Fitting an antibody to a charged face of an Rrf2 regulator

How does an antibody grip a surface where acids, bases and greasy side chains sit side by side? Burying a charge costs energy unless a partner replaces the lost water, while nonpolar patches call for close packing. That is the problem posed by this mostly helical site on an Rrf2 family transcriptional regulator from Planctomycetia.

The target sequence: MTPYGKTAQTAIAAISRLAEMYDPVKRVKLNSAEIAENRKMPQPVVAKVLTILSQAGLVNGSPGPGGGYWLARNPEMVTLYDVVSLFERQEENVSCPFGPHYCGTGPHCPMHFDLLKVREQMISFLRGCSLARFVGWKPGQPATDSHSTRQLPILPMI

The starting antibody Fv: VH: EVQLLESGGGLVQPGGSLRLSCAASGFSFRASEMGWVRQAPGKGLEWVSSISGSGLRIYYADSVKGRFTISRDNSKNTLYLQMNSLRAEDTAVYYCAKITYLGGGPNFDYWGQGTLVTVSS VL: DIQMTQSPSSLSASVGDRVTITCRASQYIELSLNWYQQKPGKAPKLLIYSLDNLQSGVPSRFSGSGSGTDFTLTISSLQPEDFATYYCQQTKNDIATFGQGTKVEIK

Predicted starting complex, target first:
Amino acid sequence: MTPYGKTAQTAIAAISRLAEMYDPVKRVKLNSAEIAENRKMPQPVVAKVLTILSQAGLVNGSPGPGGGYWLARNPEMVTLYDVVSLFERQEENVSCPFGPHYCGTGPHCPMHFDLLKVREQMISFLRGCSLARFVGWKPGQPATDSHSTRQLPILPMI
Amino acid sequence: EVQLLESGGGLVQPGGSLRLSCAASGFSFRASEMGWVRQAPGKGLEWVSSISGSGLRIYYADSVKGRFTISRDNSKNTLYLQMNSLRAEDTAVYYCAKITYLGGGPNFDYWGQGTLVTVSS
Amino acid sequence: DIQMTQSPSSLSASVGDRVTITCRASQYIELSLNWYQQKPGKAPKLLIYSLDNLQSGVPSRFSGSGSGTDFTLTISSLQPEDFATYYCQQTKNDIATFGQGTKVEIK
């Protein structure tokens, strides 16, 4: 469960793929189809987020044969929060485990402030985590290194 | 150890300009959000401006919008505040501050010693 | 614009007293409230972030509480080194706004 919606998730997936291929000397270009295949996401959605990232100056793109996208900025300078904030009007979402009618328009549930603290920790992570963590990352590297990040397990609630 | 050192303050006439600098060390400057906070003599703290590591997110207080410009040079670990069209009410000690998000919102957890700007004819 | 109003503007207290300082936000800011201490001639120091979390090195006599729009800094037993001006700061929406400050004087 994340403090951002599906579009922002797609944008992180796309730009992190470009960060994995980042080389300060050799420009590696990827088109939206290549990114979508690697991330197992629909190409039209990936193409949409890449356009928004390009308009924001986070990626560059070139059209035509041999075209594609690449990072416009040093990945150390770009946080996951920089990416998420382009798509987030939507901090509306403290996700309530009892469903939206408890924390939607009704009174706060008993866990409301605890859930706000959890959301704050997740946002703090996004603001402290740069795209540099993806540079040169390959599957199978240890996750306990302070410079490494692995996807956390997704656990259902009862 | 986090260190922040402001410079560039001084006496200037109304309508004049100054550029403040803040030299940073002891942390990853380019990954950190930075801000300026000022304090008029005998008065409280007033946030002035903030800038993200990438420069993508820049914010200004309404009192300075259009006159002040925050910028950074990540290769020199230096934060800047360009102050134009200065007014007497801009007289203050200007602090450079490092921003962290330990609780998810911006915290000014490290501050420089400040540099005094005096706007007077 | 979120406005922060502190009260009182100043107070005097004796060593060992329990001191409370209040801060009111003009709109709901959830947990997004910090407290700072500033001693004369010094830069401010972060005391409490995100409502009730003590910054490293801050004595446990300091605590923060509140909800939504009404917030309190408490010093459970005032010490001579606690003579300072205290500021609240809202952090909602990445725009920082400070309260006007509360000066604490020790007799």

Every structure and binding outcome here comes from computational prediction, not measurement. Antibody residues are marked VH or VL, and numbering runs sequentially along each chain.

At the start, VH Arg30 and VH Arg57 pair with target Glu76 and Asp82, respectively. VH Glu33 and VL Asp94 share target Arg127, VL Asp52 meets target Lys117, and VL Leu31 lies against target Phe113 and Leu116. Each mutant is built from and compared with the parent, the best design so far.

Mutant 1. VH Gly53 to Arg, VH Thr100 to Gly, VH Asn107 to Gln and VL Ala96 to Arg together make a poorer predicted binder. In the parent, VH Gly53 grazes target Met77, and the other three, all in the CDR3 loops, have no consistent target partner. The mutant cannot be placed reliably on the target, so the cause stays open.

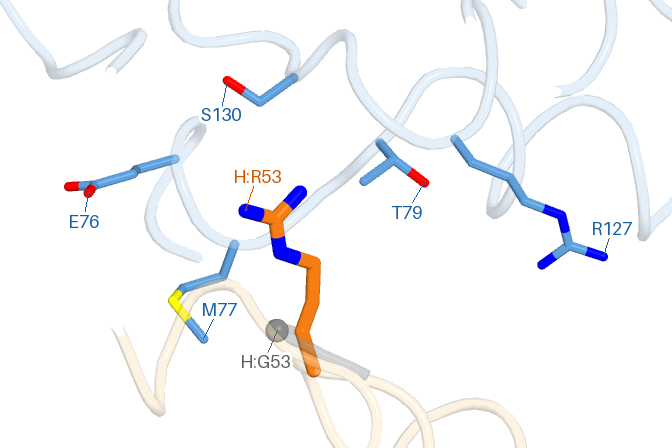
VH Gly53 to Arg near target Glu76, Met77 and Thr79, with the old side chain gray, the new one orange and target residues blue. Only one of the repeated predictions is pictured each time, with dashes for its possible hydrogen bonds; the discussion ignores those that don't recur across predictions.

Mutant 2. VH Gly53 to Arg returns with VL Leu31 to Ile, and predicted binding is greatly improved. The CDR-H2 arginine reaches where glycine cannot, hydrogen bonding to the backbone of target Glu76 and lying along Met77 and Thr79. The CDR-L1 isoleucine keeps leucine's contacts with target Phe113, Leu116, Lys117 and Glu120. The new contacts point toward the arginine, but neither change is tested alone. Both enter the parent.

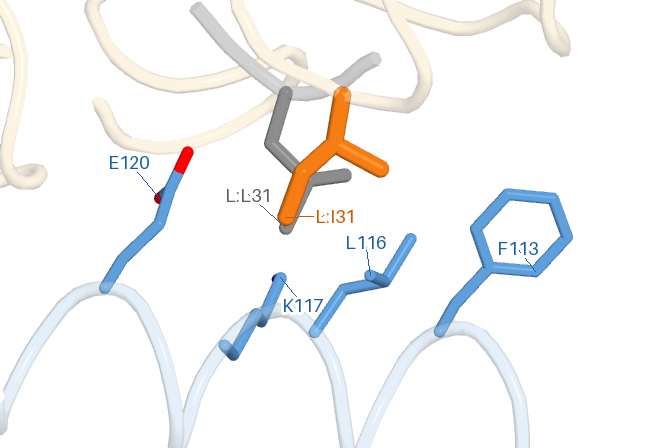
VL Leu31 to Ile among target Phe113, Leu116, Lys117 and Glu120.

Mutant 3. For VH Leu102 to Arg, the predicted effect is negative. Either side chain at this CDR-H3 position only brushes target Ser124, so the contacts do not explain the decline. Leucine stays.

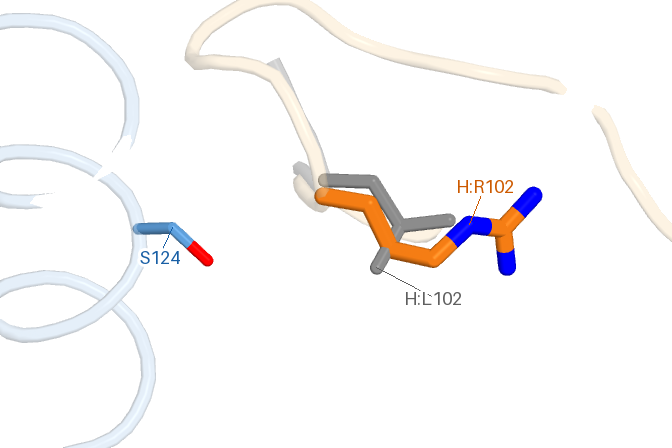
VH Leu102 to Arg beside target Ser124.

Mutant 4. VL Ser32 to His is expected to reduce affinity. This CDR-L1 serine hydrogen bonds to target Glu120, whereas histidine merely rests against it, and VL Ser50 loses its bond to the same glutamate. Crowding a carboxylate while removing its partners probably outweighs the gains elsewhere, which link VH Glu33 to target Arg127 and VL Tyr28 to target His108.

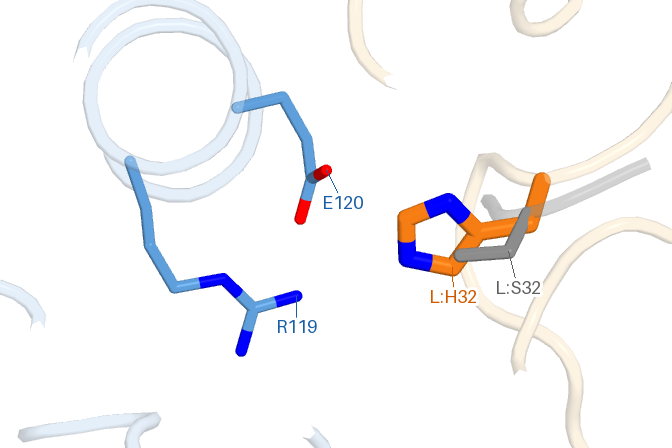
VL Ser32 to His with target Arg119 and Glu120.

Mutant 5. With VH Arg57 to Tyr, the modelled interface deteriorates sharply. The CDR-H2 arginine lies against target Tyr81 and forms a salt bridge with Asp82, despite the nearby positive charge of target Arg127. Tyrosine offers bulk without the charge, which likely explains why no convincing complex emerges.

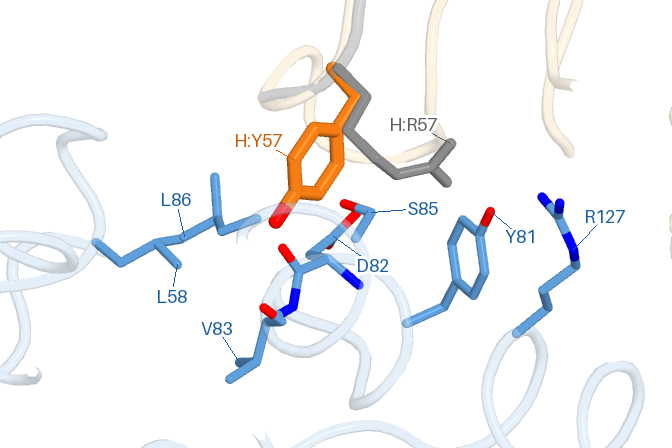
VH Arg57 to Tyr, overlaid on the parent's pose, near target Tyr81, Asp82 and Arg127.

Mutant 6. Combining VL Ser50 to Thr with VL Asp94 to Arg gives a far poorer predicted binder. In the parent, VL Ser50 hydrogen bonds to target Glu120, while VL Asp94 in CDR-L3 bonds to target Tyr81 and pairs with Arg127. The mutant's placement is uncertain. Facing one arginine with another is a plausible cause, though the threonine may contribute.

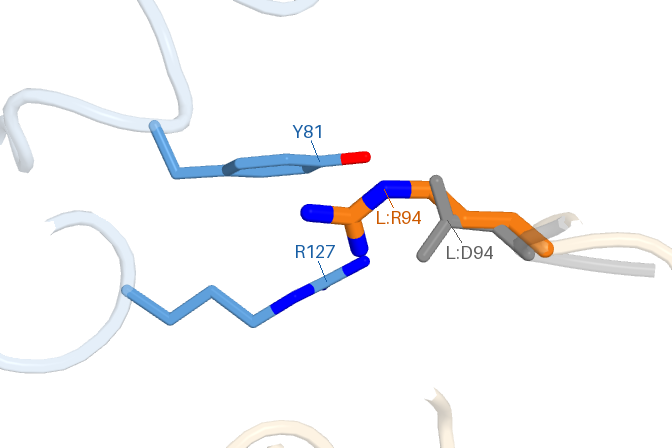
VL Asp94 to Arg, overlaid on the parent's pose, with target Tyr81 and Arg127.

Mutant 7. VL Asp94 to Gln is made alone, and predicted binding is greatly reduced. Glutamine could still hydrogen bond to target Tyr81, but it cannot form the salt bridge with Arg127, and no reliable binding mode is found. This suggests that losing the aspartate is costly even without a charge reversal.

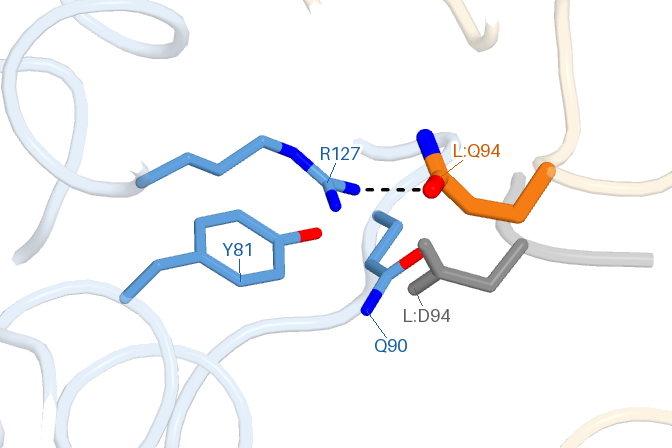
VL Asp94 to Gln near target Tyr81, Gln90 and Arg127.

Mutant 8. VL Ser32 to Lys is expected to enhance affinity. The hydrogen bond to target Glu120 becomes a salt bridge, so a flexible cation seems to supply what the mostly neutral histidine does not. VH Glu33 also pairs with target Arg127, while CDR-H3 gives up hydrogen bonds to that arginine and now bonds to target Ser124 through VH Gly103 instead of VH Tyr101. The lysine is carried forward.

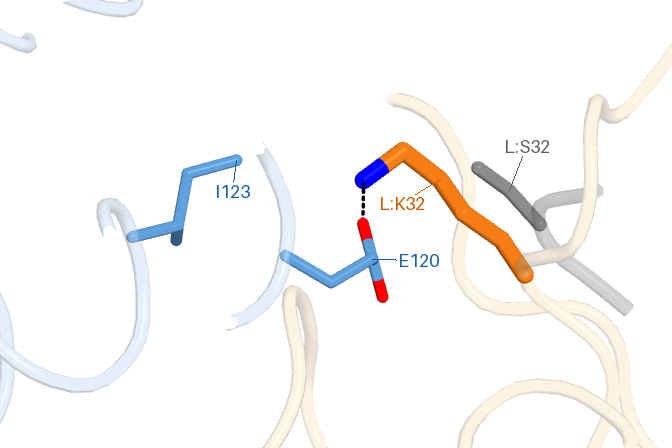
VL Ser32 to Lys beside target Glu120 and Ile123.

Mutant 9. The changes are VH Thr100 to Asp, VL Lys32 to Ser, VL Leu51 to Ile and VL Asn53 to Asp, and their predicted effect is negative. VL Asp53 gains a salt bridge with target Lys117, but the one from VL Lys32 to target Glu120 disappears. VL Ile51 loses leucine's packing against target Phe113, and VH Asp100 loses a faint contact with target Arg127. Given mutant 8, removing the lysine probably accounts for some of the decline.

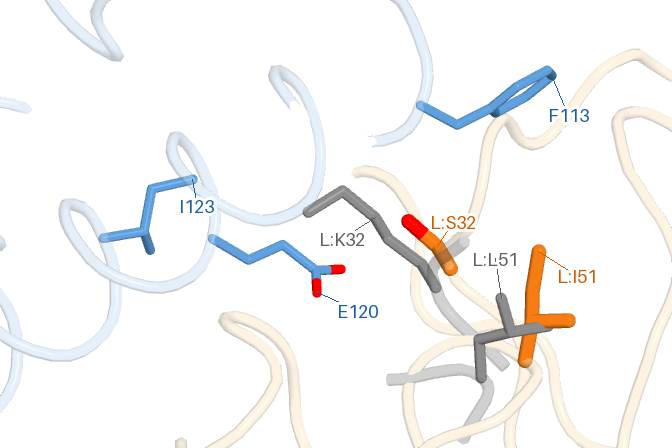
VL Lys32 to Ser and VL Leu51 to Ile with target Phe113, Glu120 and Ile123.

Mutant 10. With VH Arg53 to Thr, VH Leu56 to Ala, VH Gly104 to Ile and VL Ser50 to Lys, predicted binding is severely reduced. The first two shorten side chains that reach target Glu76 and Thr79, and target Leu58, Arg73 and Asp82, respectively. The others replace hydrogen bond partners of target Glu120. With no trustworthy structure for the complex, these possible losses cannot be separated.

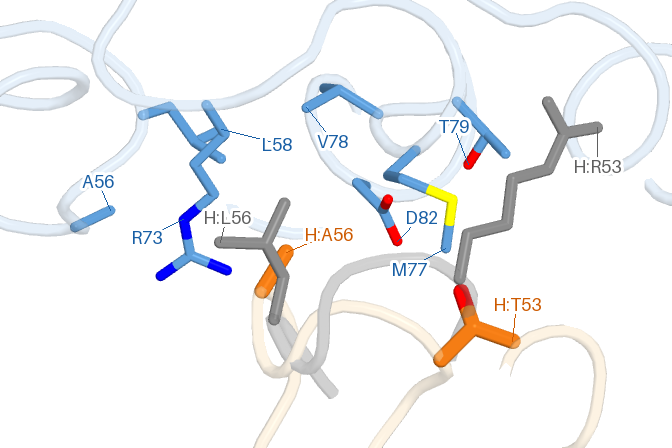
VH Leu56 to Ala and VH Arg53 to Thr near target Leu58, Arg73, Thr79 and Asp82.

Mutant 11. VH Ser52 to Asp, VH Gly103 to Phe, VH Gly105 to Ile and VL Asp94 to Glu yield a much poorer predicted binder. Its position on the target is unresolved, but the parent suggests several hazards. VH Asp52 would put an acid near target Asp82, bulky groups replace glycines beside target Ser124 and Arg127, and the longer VL Glu94 may fit less well against target Tyr81 and Arg127.

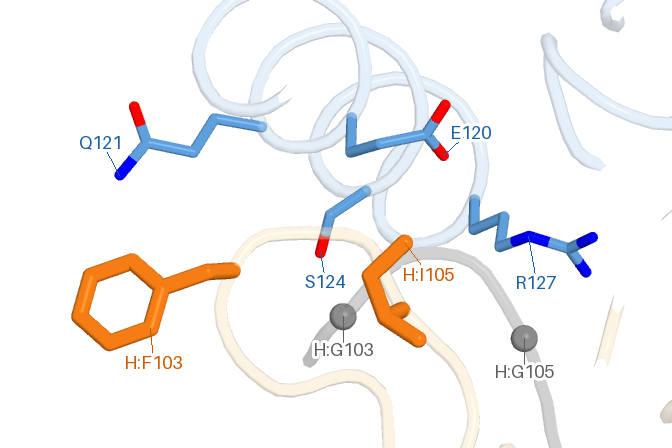
VH Gly103 to Phe and VH Gly105 to Ile with target Glu120, Gln121, Ser124 and Arg127.

Mutant 12. After VH Arg57 to Thr, VH Gly103 to His, VH Gly104 to Leu and VL Glu30 to Gln, the modelled interface deteriorates badly. The first and last changes remove charges that pair with target Asp82 and Arg119. The others replace glycines whose backbones bond to target Ser124 and Glu120. No dependable complex remains, echoing the loss of VH Arg57 in mutant 5, although any of the four could contribute.

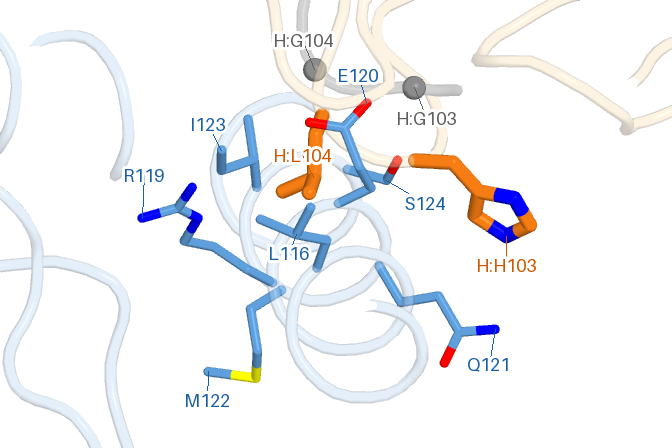
VH Gly104 to Leu and VH Gly103 to His, overlaid on the parent's pose, near target Glu120, Gln121 and Ser124.

Mutant 13. VL Asn53 to Asp on its own leaves predicted binding essentially unchanged. The CDR-L2 asparagine has no lasting target contact, while aspartate forms a salt bridge with target Lys117, which also gains a backbone hydrogen bond from VL Ser50. Since VL Asp52 already pairs with that lysine, another acid may only just repay the cost of shedding water. The parent is retained.

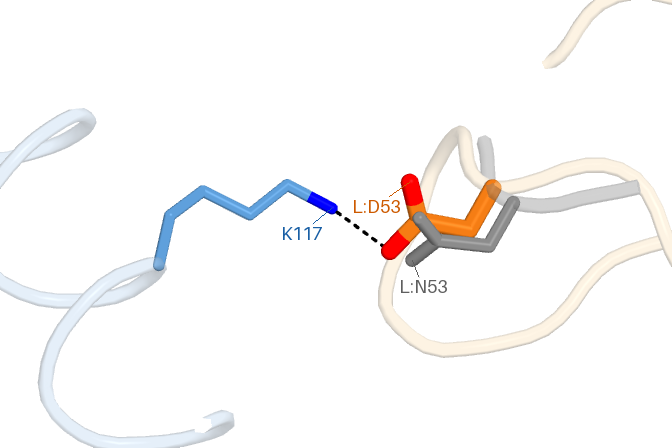
VL Asn53 to Asp beside target Lys117.

Mutant 14. Shortening VL Glu30 to Asp has a negative predicted effect. Both acids touch target Leu116, but aspartate loses the salt bridge with target Arg119 and sits near target Glu91 instead of Glu120. Reach, as well as charge, appears to matter at this CDR-L1 position.

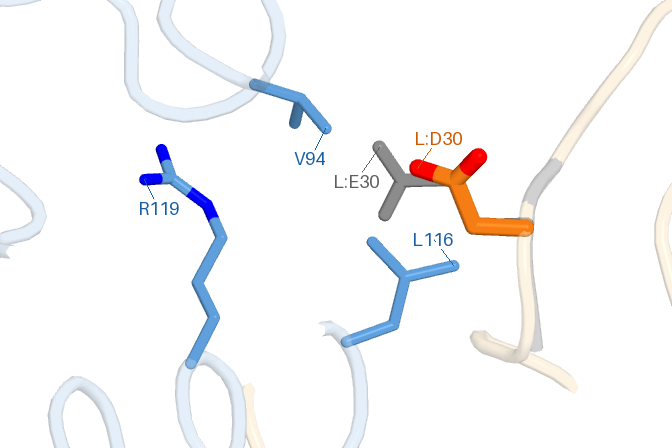
VL Glu30 to Asp with target Val94, Leu116 and Arg119.

Mutant 15. VL Asp52 to Leu is expected to reduce affinity steeply. The salt bridge with target Lys117 vanishes, and leucine finds no stable contact in its place. CDR-H3 also loses its backbone bonds to target Glu120 and Ser124 and its packing against Gly128, suggesting that this CDR-L2 charge pair helps seat both chains.

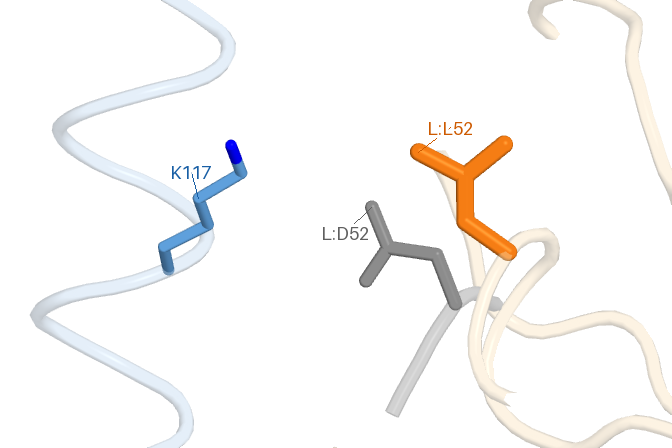
VL Asp52 to Leu beside target Lys117.

Mutant 16. VH Leu56 to Phe, VH Tyr101 to Leu, VH Gly103 to Pro and VL Asn53 to Asp make a better predicted binder. The phenylalanine keeps contact with target Leu58, Arg73 and Asp82 and extends to Ala56 and Leu86. VH Leu101 still covers target Arg127 and Gly128, and its backbone takes over the bond to Ser124 as VH Pro103 settles against target Glu120 and Gln121. VL Asp53 again pairs with target Lys117. Because that change is neutral alone, fuller VH packing is a likely explanation, though no single change can be credited. All four join the parent.

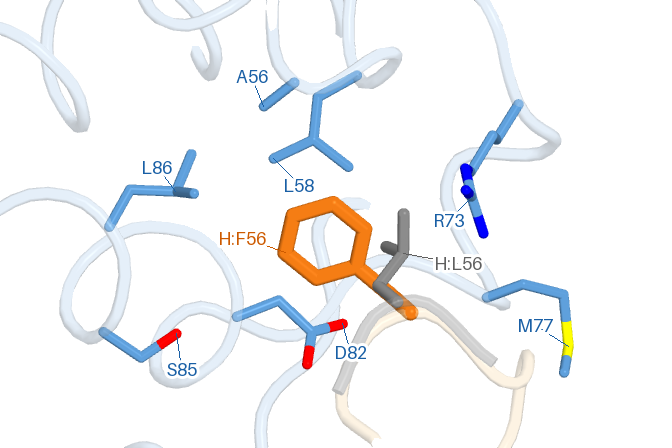
VH Leu56 to Phe among target Ala56, Leu58, Arg73, Asp82 and Leu86.

Mutant 17. For VH Arg53 to Ser, VH Ser54 to Thr, VH Phe56 to His and VL Tyr28 to Ile, the predicted effect is strongly negative. VH Ser53 no longer reaches the backbone of target Glu76. VH Thr54 trades hydrogen bonds with target Arg73 and Met77 for bonding to Asp82, and VH His56 loses touch with target Ala56, Asp82 and Leu86. VL Ile28 drops the hydrogen bond to target His112, and VL Glu30 parts from target Arg119. The losses on both chains probably add up.

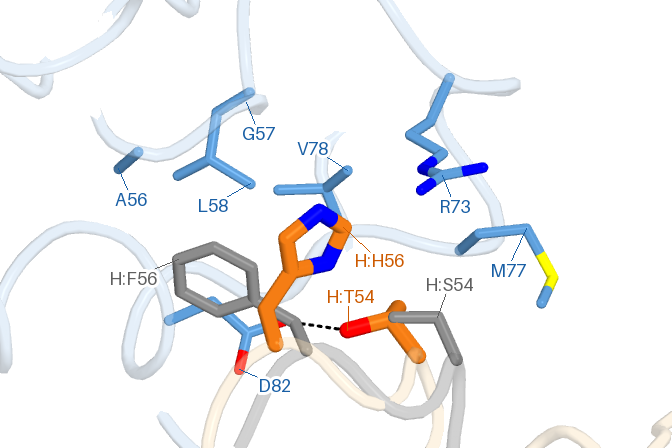
VH Phe56 to His and VH Ser54 to Thr near target Leu58, Arg73, Met77 and Asp82.

The best design is mutant 16, a far better predicted binder than the start. It carries VH Arg53, Phe56, Leu101 and Pro103, with VL Ile31, Lys32 and Asp53.

Its sequence: VH: EVQLLESGGGLVQPGGSLRLSCAASGFSFRASEMGWVRQAPGKGLEWVSSISRSGFRIYYADSVKGRFTISRDNSKNTLYLQMNSLRAEDTAVYYCAKITLLPGGPNFDYWGQGTLVTVSS VL: DIQMTQSPSSLSASVGDRVTITCRASQYIEIKLNWYQQKPGKAPKLLIYSLDDLQSGVPSRFSGSGSGTDFTLTISSLQPEDFATYYCQQTKNDIATFGQGTKVEIK

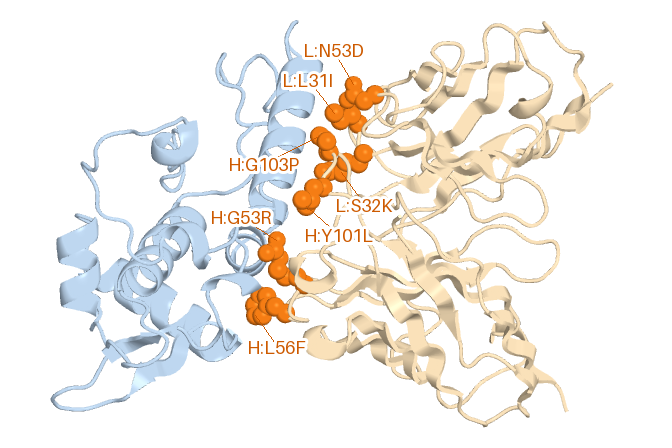
The final complex, with the target pale blue, the antibody pale orange and side chains that differ from the start as orange spheres.

The predictions favor a binder that answers this target's charges with opposite charges of suitable reach. Single changes support VH Arg57 for target Asp82, VL Asp94 for target Arg127, VL Asp52 for target Lys117, VL Lys32 for target Glu120, and the longer acid, VL Glu30, for target Arg119.

Around those pairs, combined changes more tentatively favor a long hydrogen bond donor at VH 53, a nonpolar aromatic at VH 56, and compact nonpolar residues at VH 101, VH 103 and VL 31 along the target stretch from Phe113 to Gly128. The predictions argue against neutralizing or reversing the paired charges, shrinking the CDR-H2 side chains, placing arginine at VH 102 and, less certainly, loading the CDR-H3 glycine positions with large side chains.